# Side-chain swaps in a nanobody against a DUF6438 protein

The target was a DUF6438 domain-containing protein from Flavobacteriaceae.

Target sequence: MKKLICMSLILLYGSCAAQKEVLLDNQNLKFGLSKTRCLGKCPVYHFKVYENGDMVYHGIENVDKEGTHMLKLSSAEMEELEQAFTKIGFKSLELPRKGVIRDMPFTILTFEGKKLRYQPGGSTKELKNLVLRIEEMIVGKIGV

Starting nanobody, numbered sequentially: EVQLVESGGGLVQAGGSLRLSCVASGIDVLFDDLAWYRQPPGNERDWVATIELGSIKYADSVKGRFTVSRDNAKNTLYLQMNSLEPEDTATYYCWDDDNEIWGQGTLVTVSS

Predicted structure:
């Protein structure tokens, strides 16, 4: 597409740069893993994957890579994540009551509109394995 | 040490506008799932709007009148309120869904 045609599409449909912003603003989150701050040395980051395969990793603190990293997952990688969540029945999982423990981090997992949030001691073996699998994919994608 | 501090509330006449601010520390406002709630006098907190990376949603009662935005350089969440009505009178709260933390609230009073 010529530069002038792309600029004309900006006025009617958006530019390549504006199209990136629109896609991110109009995309449903498909997979998520976030870890929040604690009192101590806890990794703090967001990992977000959208339905179109866009991946955003944002490393904040106590992580090997800080800052925002934007990549694209392959369809095989998207299927790998989907199978990891569906294998443990994530959408039907219920965690027992939670009392918020002050100064401890949350682990937050999202799959197709369902969010699970827990602190250390509130996990299951299946959720721990899911988190480890996702973290291995992150390492593979951003090269930590 | 995550904190949310709201400001910008006050008295305004019906039809007027206000902008509320929520200054955050200990988080990144671009990446946390954040929300505005309000508590009318003598009532429970009601959801107003949610902002997530790539998604903004509004309660039907405020859609078209209220706008949420973020200033990443100032680590601040905003609520622009236009066409205010007496029914918008409430204490407005900022909420961080990731950390499950409220701000202290800021009072908005809309007079006839």
């Amino acid at each position: 597409m010529k530069k002038l045609i792309c600029m004309s599409l900006i006025l009617l449909y958006g530019s390549c740069a504006a199209q990136k912003e629109v896609l991110l603003d109009n995309q449903n989150l498909k997979f998520g893993l976030s870890k929040t701050r604690c009192l101590g040395k806890c990794p703090v980051y967001h990992f977000k994957v959208y339905e179109n395969g866009d991946m955003v990793y944002h490393g904040i603190e106590n992580v090997d890579k800080e800052g925002t990293h934007m990549l694209k997952l392959s369809s095989a990688e998207m299927e790998e994540l989907e199978q990891a969540f569906t294998k443990i029945g994530f959408k039907s999982l219920e965690l027992p009551r939670k009392g918020v423990i002050r100064d401890m981090p949350f682990t937050i997992l999202t799959f197709e509109g369902k969010k699970l949030r827990y602190q250390p001691g509130g996990s299951t073996k299946e959720l721990k394995n899911l988190v480890l699998r996702i973290e291995e994919m992150i390492v593979g994608k951003i090269g930590v | 040490e995550v904190q949310l501090v709201e400001s910008g509330g006050g008295l305004v006449q019906a039809g007027g506008s206000l902008r509320l601010s929520c200054v955050a520390s200990g988080i990144d406002v671009l990446f946390d799932d954040l929300a505005w709630y309000r508590q009318p006098p003598g009532n429970e907190r009601d959801w107003v709007a949610t902002i997530e990376l790539g998604s903004i949603k509004y309660a039907d009662s405020v859609k078209g009148r209220f706008t949420v935005s973020r200033d990443n350089a100032k680590n601040t969440l905003y609520l622009q309120m236009n066409s205010l009505e007496p029914e918008d009178t409430a204490t407005y709260y900022c909420w961080d869904d990731d950390n499950e933390i409220w701000g202290q609230g800021t009072l908005v009073t809309v007079s006839s």

All structures and effects on binding came from computer prediction, so they are plausible estimates rather than measurements.

## Design 1: leucine in place of Gly26, tyrosine in place of Asp28

These CDR1 swaps were predicted to impair binding relative to the starting nanobody, the initial reference. Gly26 had made a backbone hydrogen bond to target Arg37, and Asp28 a hydrogen bond to target His58. The variant could not be placed reliably on the target, so neither swap could be singled out, and both were dropped.

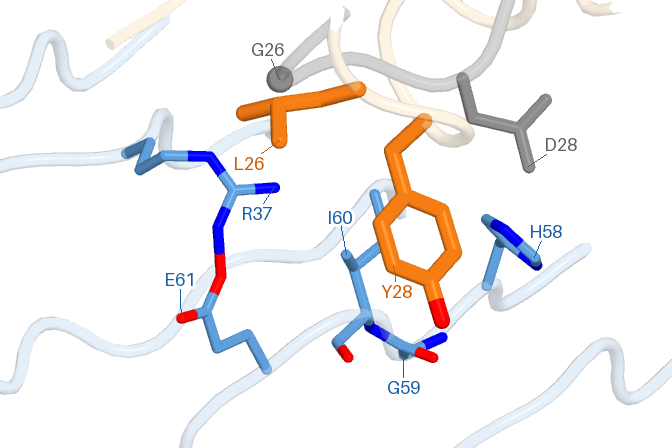
Leucine in place of Gly26 and tyrosine in place of Asp28 are overlaid on the earlier pose near target Arg37 and His58, with old side chains gray, new ones orange and target residues blue. Throughout, dashed lines are the polar contacts of just the one model drawn; the text goes by what most predictions agree on, which may be fewer bonds.

## Design 2: tryptophan in place of Phe31

Predicted binding was essentially unchanged by this swap. Like phenylalanine, tryptophan lay against target His46, Val56, His58 and Thr68. It gained a hydrogen bond to His58 while nanobody Asp28 lost its own, perhaps an even trade. The reference kept Phe31.

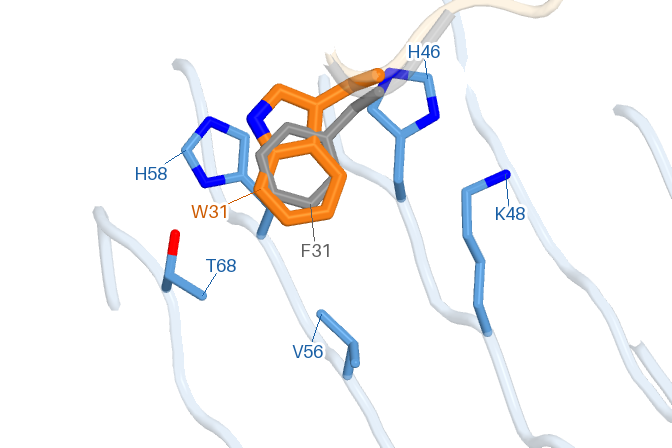
Tryptophan in place of Phe31 is shown with target His46, Val56, His58 and Thr68.

## Design 3: leucine in place of Phe31, glutamate in place of Asp98

This pair was predicted to impair binding and was discarded. It removed the aromatic ring beside target His46 and His58 and lengthened a CDR3 side chain that had rested on target Ile108. With no dependable model of the complex, the cause stayed unclear.

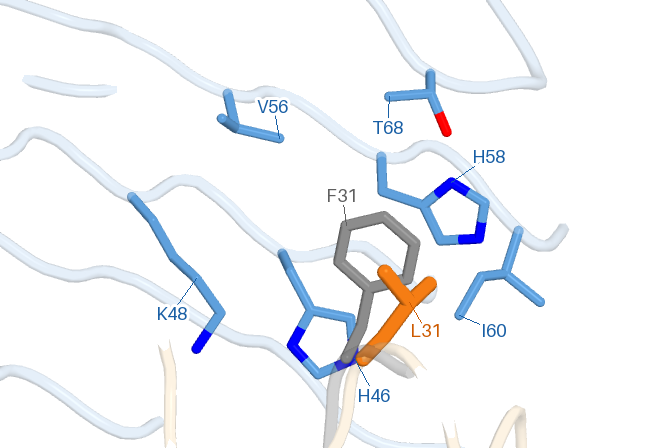
Leucine in place of Phe31 is superimposed on the earlier pose beside target His46, Val56 and His58.

## Design 4: phenylalanine in place of Leu53, leucine in place of Gly54

Enlarging these CDR2 residues impaired predicted binding, and the reference stood. Leu53 had leaned on target Lys48, its backbone hydrogen-bonded to target Tyr50, while Gly54 had only grazed Tyr50 and the target stretch from Leu24 to Gln27. Crowding was a possible cause, but the variant's position was too uncertain to tell.

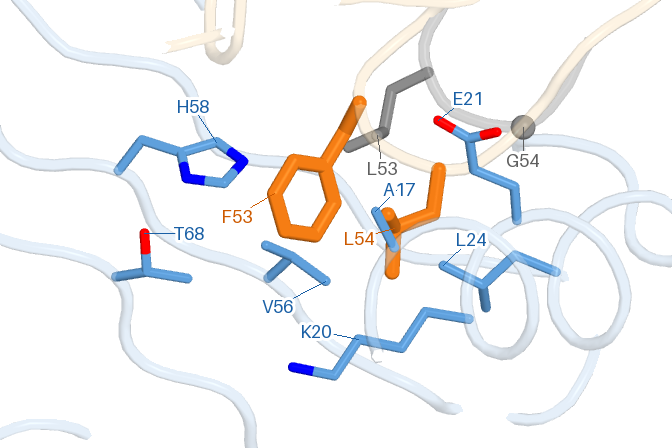
Phenylalanine in place of Leu53 and leucine in place of Gly54 appear with target Glu21, Leu24 and Val56.

## Design 5: serine in place of Phe31, alanine in place of Gly54

Together, these swaps were predicted to impair binding, and neither was kept. Serine offers little of the surface that Phe31 had presented to the target's strands, and alanine allows fewer backbone shapes than glycine. Either might have mattered, but no trustworthy arrangement emerged.

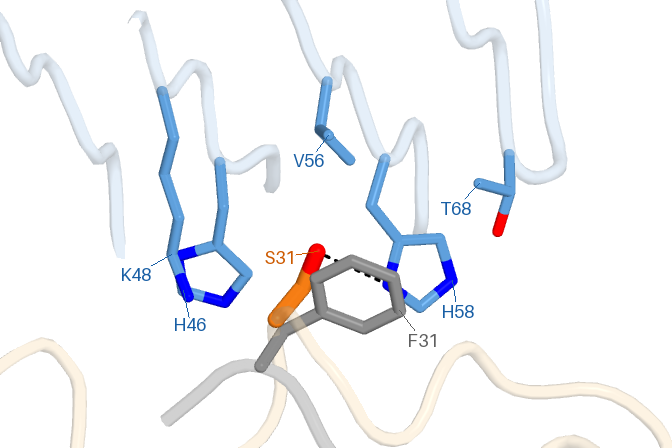
Serine in place of Phe31 is drawn with target His46, Val56, His58 and Thr68.

## Design 6: tyrosine in place of Leu53, glutamate in place of Asp98

The prediction for this combination was impaired binding, so it was set aside. The original residues had touched target Lys48, Tyr50 and Ile108. Their replacements' contacts could not be established, leaving the loss unexplained.

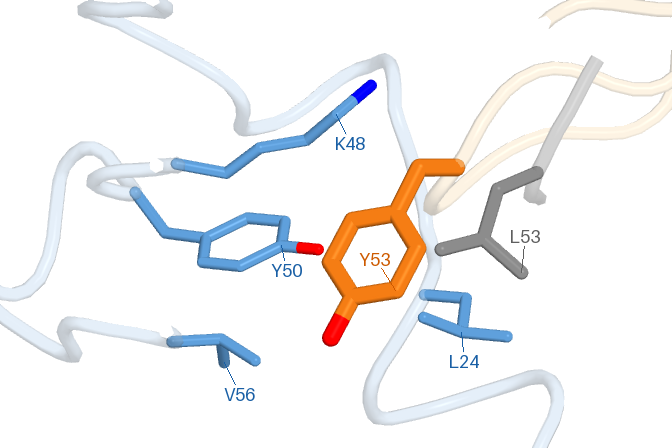
Tyrosine in place of Leu53 is shown with target Leu24, Lys48 and Tyr50.

## Design 7: tryptophan in place of Leu53

On its own, this swap was predicted to impair binding, and it left the nanobody's placement in doubt. The space beside target Lys48 and Tyr50 may suit leucine better than a bulky ring, consistent with designs 4 and 6. Leu53 stayed.

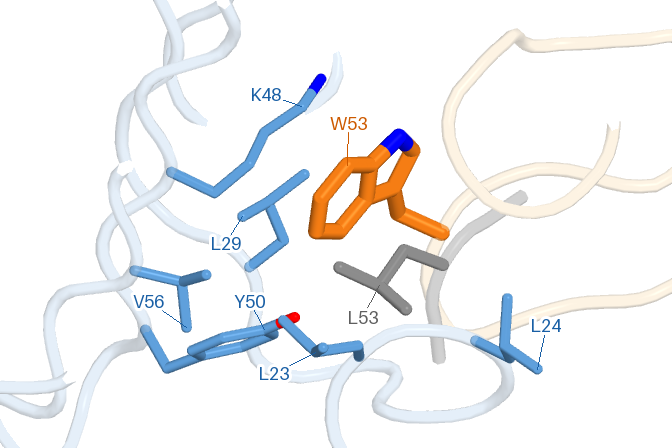
Tryptophan in place of Leu53 appears with target Leu24, Leu29, Lys48 and Tyr50.

## Design 8: phenylalanine in place of Asp98

Phenylalanine here impaired predicted binding and was not retained. A hydrophobic ring might seem a better neighbor than aspartate for target Ile108, yet no reliable complex resulted. Losing a polar group may have cost more than the ring offered.

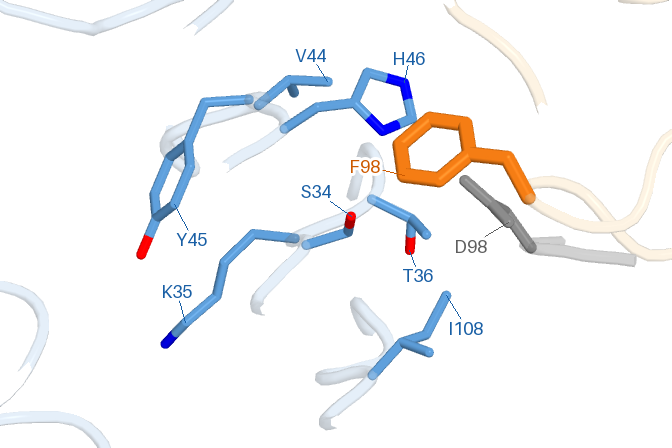
Phenylalanine in place of Asp98 is drawn with target Ser34, His46 and Ile108.

## Design 9: lysine in place of Leu53, glutamate in place of Asp98

These swaps were predicted to impair binding, leaving the reference unchanged. Lysine might have been repelled by target Lys48, against which leucine had rested, but the new geometry was unresolved. Glu98 had also been present in designs 3 and 6 and could have contributed each time.

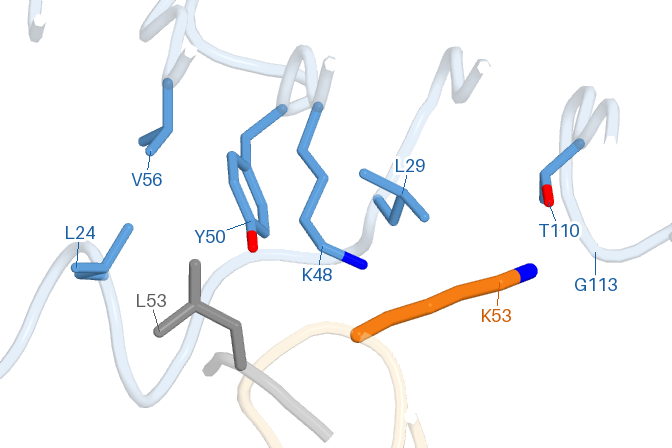
Lysine in place of Leu53 is overlaid on the earlier pose near target Leu24, Lys48 and Tyr50.

## Design 10: tyrosine in place of Asp98

Tyrosine was predicted to improve binding, and this design became the reference. Whereas aspartate had rested only on target Ile108, tyrosine also reached target Ser34 and His46 and hydrogen-bonded to target Lys48. It differs from the phenylalanine of design 8 only by a hydroxyl, which suggested that this polar tip anchored the ring on a partly polar surface.

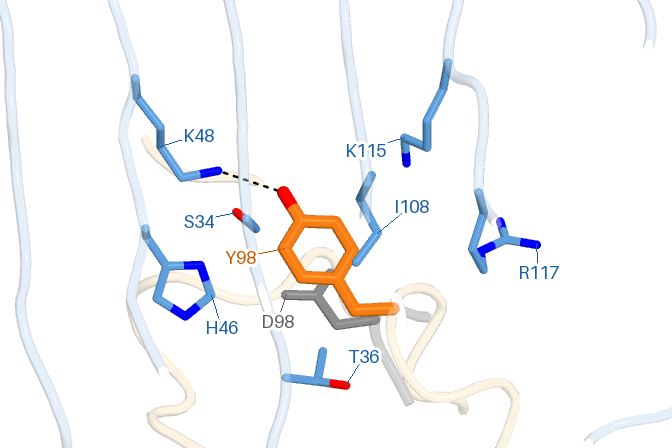
Tyrosine in place of Asp98 is shown with target Ser34, His46, Lys48 and Ile108.

## Design 11: tryptophan in place of Phe31, histidine in place of Asp32

Added to Tyr98, these swaps improved predicted binding and were carried forward as the new reference. In design 10, Phe31 had touched target His46 and His58, with a backbone hydrogen bond to target Lys48. Trp31 lacked that bond but also covered target Val56 and Thr68 and hydrogen-bonded to His58. His32 gave up aspartate's hydrogen bond to His46, merely brushing it and target Thr36, while nanobody Tyr98 gained contact with Thr36.

Broader packing may explain the gain. Tryptophan alone had been neutral in the starting nanobody, however, and neither swap could take sole credit.

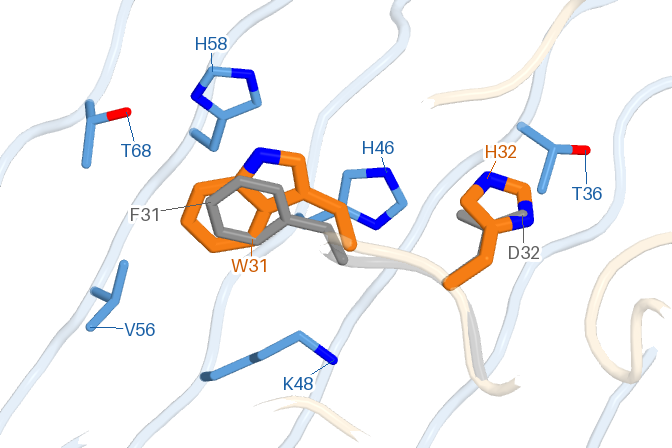
Tryptophan in place of Phe31 and histidine in place of Asp32 appear with target Thr36, His46 and His58.

## Design 12: leucine in place of Tyr98

This swap was predicted to impair binding severely. Leucine still touched target Ile108 but lost target Ser34, Thr36 and His46, along with the hydrogen bond to target Lys48. It was probably too short and too nonpolar to span this patch, and Tyr98 stayed.

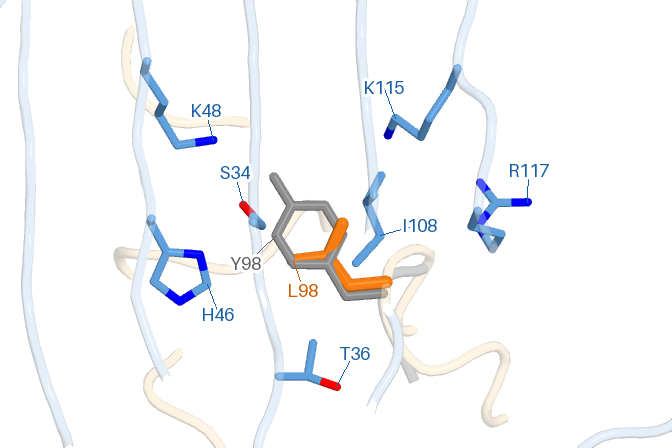
Leucine in place of Tyr98 is drawn with target Ser34, His46, Lys48 and Ile108.

## Design 13: alanine in place of Asp97, phenylalanine in place of Tyr98

Predicted binding was greatly impaired by this pair, which was dropped. Asp97 had formed salt bridges with target Lys115 and Arg117 and a backbone hydrogen bond to Arg117, which alanine scarcely reached. Phe98 kept most of tyrosine's packing and gained a backbone hydrogen bond to Arg117, but lost the bond to target Lys48. Elsewhere, nanobody Trp31 left target Thr68, and nanobody Asn99 lost its hydrogen bond to target Thr36. The missing charge and hydroxyl may both have mattered.

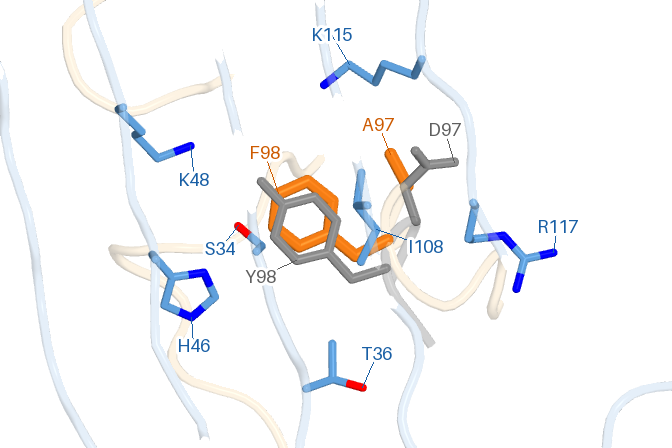
Alanine in place of Asp97 and phenylalanine in place of Tyr98 are shown with target Lys48, Lys115 and Arg117.

## Design 14: isoleucine in place of Tyr98, aspartate in place of Glu100

These swaps were predicted to impair binding sharply, so design 11 remained the reference. Isoleucine removed tyrosine's ring and hydroxyl. Aspartate shortened a side chain that had lain against target Val100, Phe106 and Arg117 and formed a salt bridge with that arginine. The variant had no credible placement, and the effects could not be separated.

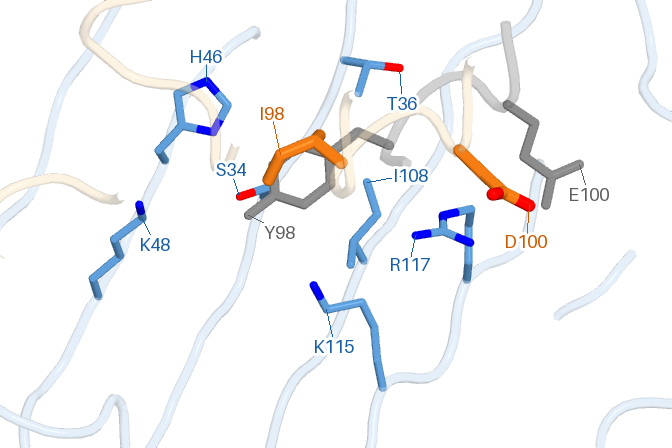
Isoleucine in place of Tyr98 and aspartate in place of Glu100 appear with target His46, Ile108 and Arg117.

## Design 15: glutamine in place of Asn99, leucine in place of Glu100

This pair was predicted to improve binding and joined the reference. Gln99 stayed against target Thr36, lost asparagine's hydrogen bond to it, and reached target Phe106. Leu100 retained only packing against target Arg117, without the salt bridge. The contacts did not readily explain the gain, although leucine may have been less costly than glutamate to shield from water.

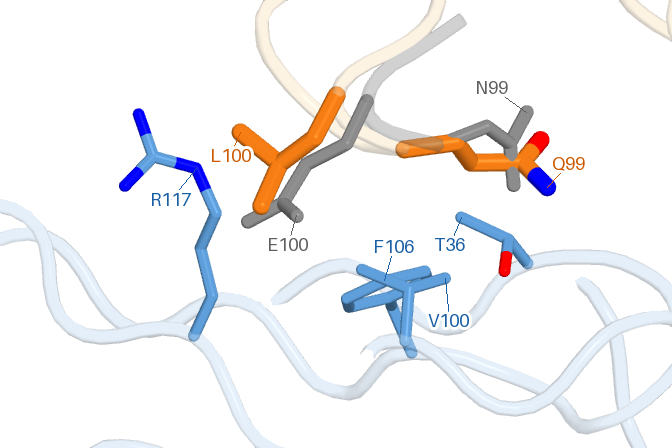
Glutamine in place of Asn99 and leucine in place of Glu100 are drawn with target Thr36, Phe106 and Arg117.

## The resulting nanobody

Design 15 was the best overall and was predicted to improve binding greatly over the start. It carried Trp31, His32, Tyr98, Gln99 and Leu100, and its interface was modelled with confidence.

Final sequence: EVQLVESGGGLVQAGGSLRLSCVASGIDVLWHDLAWYRQPPGNERDWVATIELGSIKYADSVKGRFTVSRDNAKNTLYLQMNSLEPEDTATYYCWDDYQLIWGQGTLVTVSS

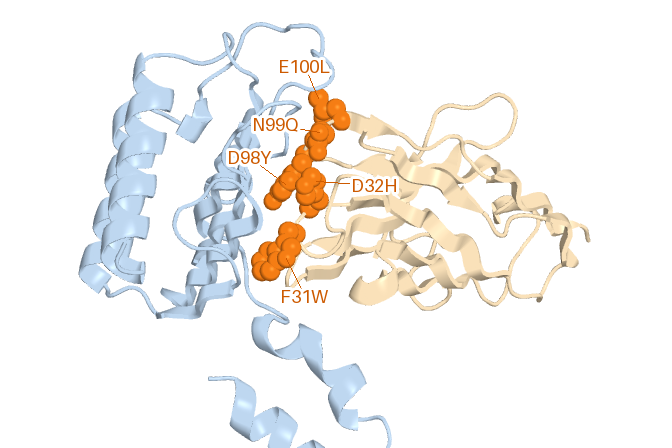
The whole final complex shows the target in pale blue, the nanobody in pale orange and the swapped side chains as orange spheres.

## What this target wants from a binder

The predictions favored aromatic side chains able to hydrogen-bond to the target's strands: most clearly nanobody Tyr98, reaching from target Ile108 to Lys48, and also Trp31, accompanied by His32, against target His58. Nanobody Asp33 and Asp97 supplied negative charge for target Lys115, with Asp97 also engaging target Arg117. Gln99 and Leu100 were favored as a pair, so nanobody position 100 did not need to be acidic.

The final model also held backbone hydrogen bonds from nanobody Gly26 and Leu53 to target Arg37 and Tyr50, respectively, and a salt bridge from framework Arg70 to target Glu21.

The predictions argued directly against tryptophan at nanobody position 53 and phenylalanine or leucine at 98. Shrinking residue 31 or replacing Gly26, Asp28, Gly54 or Asp97 also looked unfavorable, though only in combination with other swaps.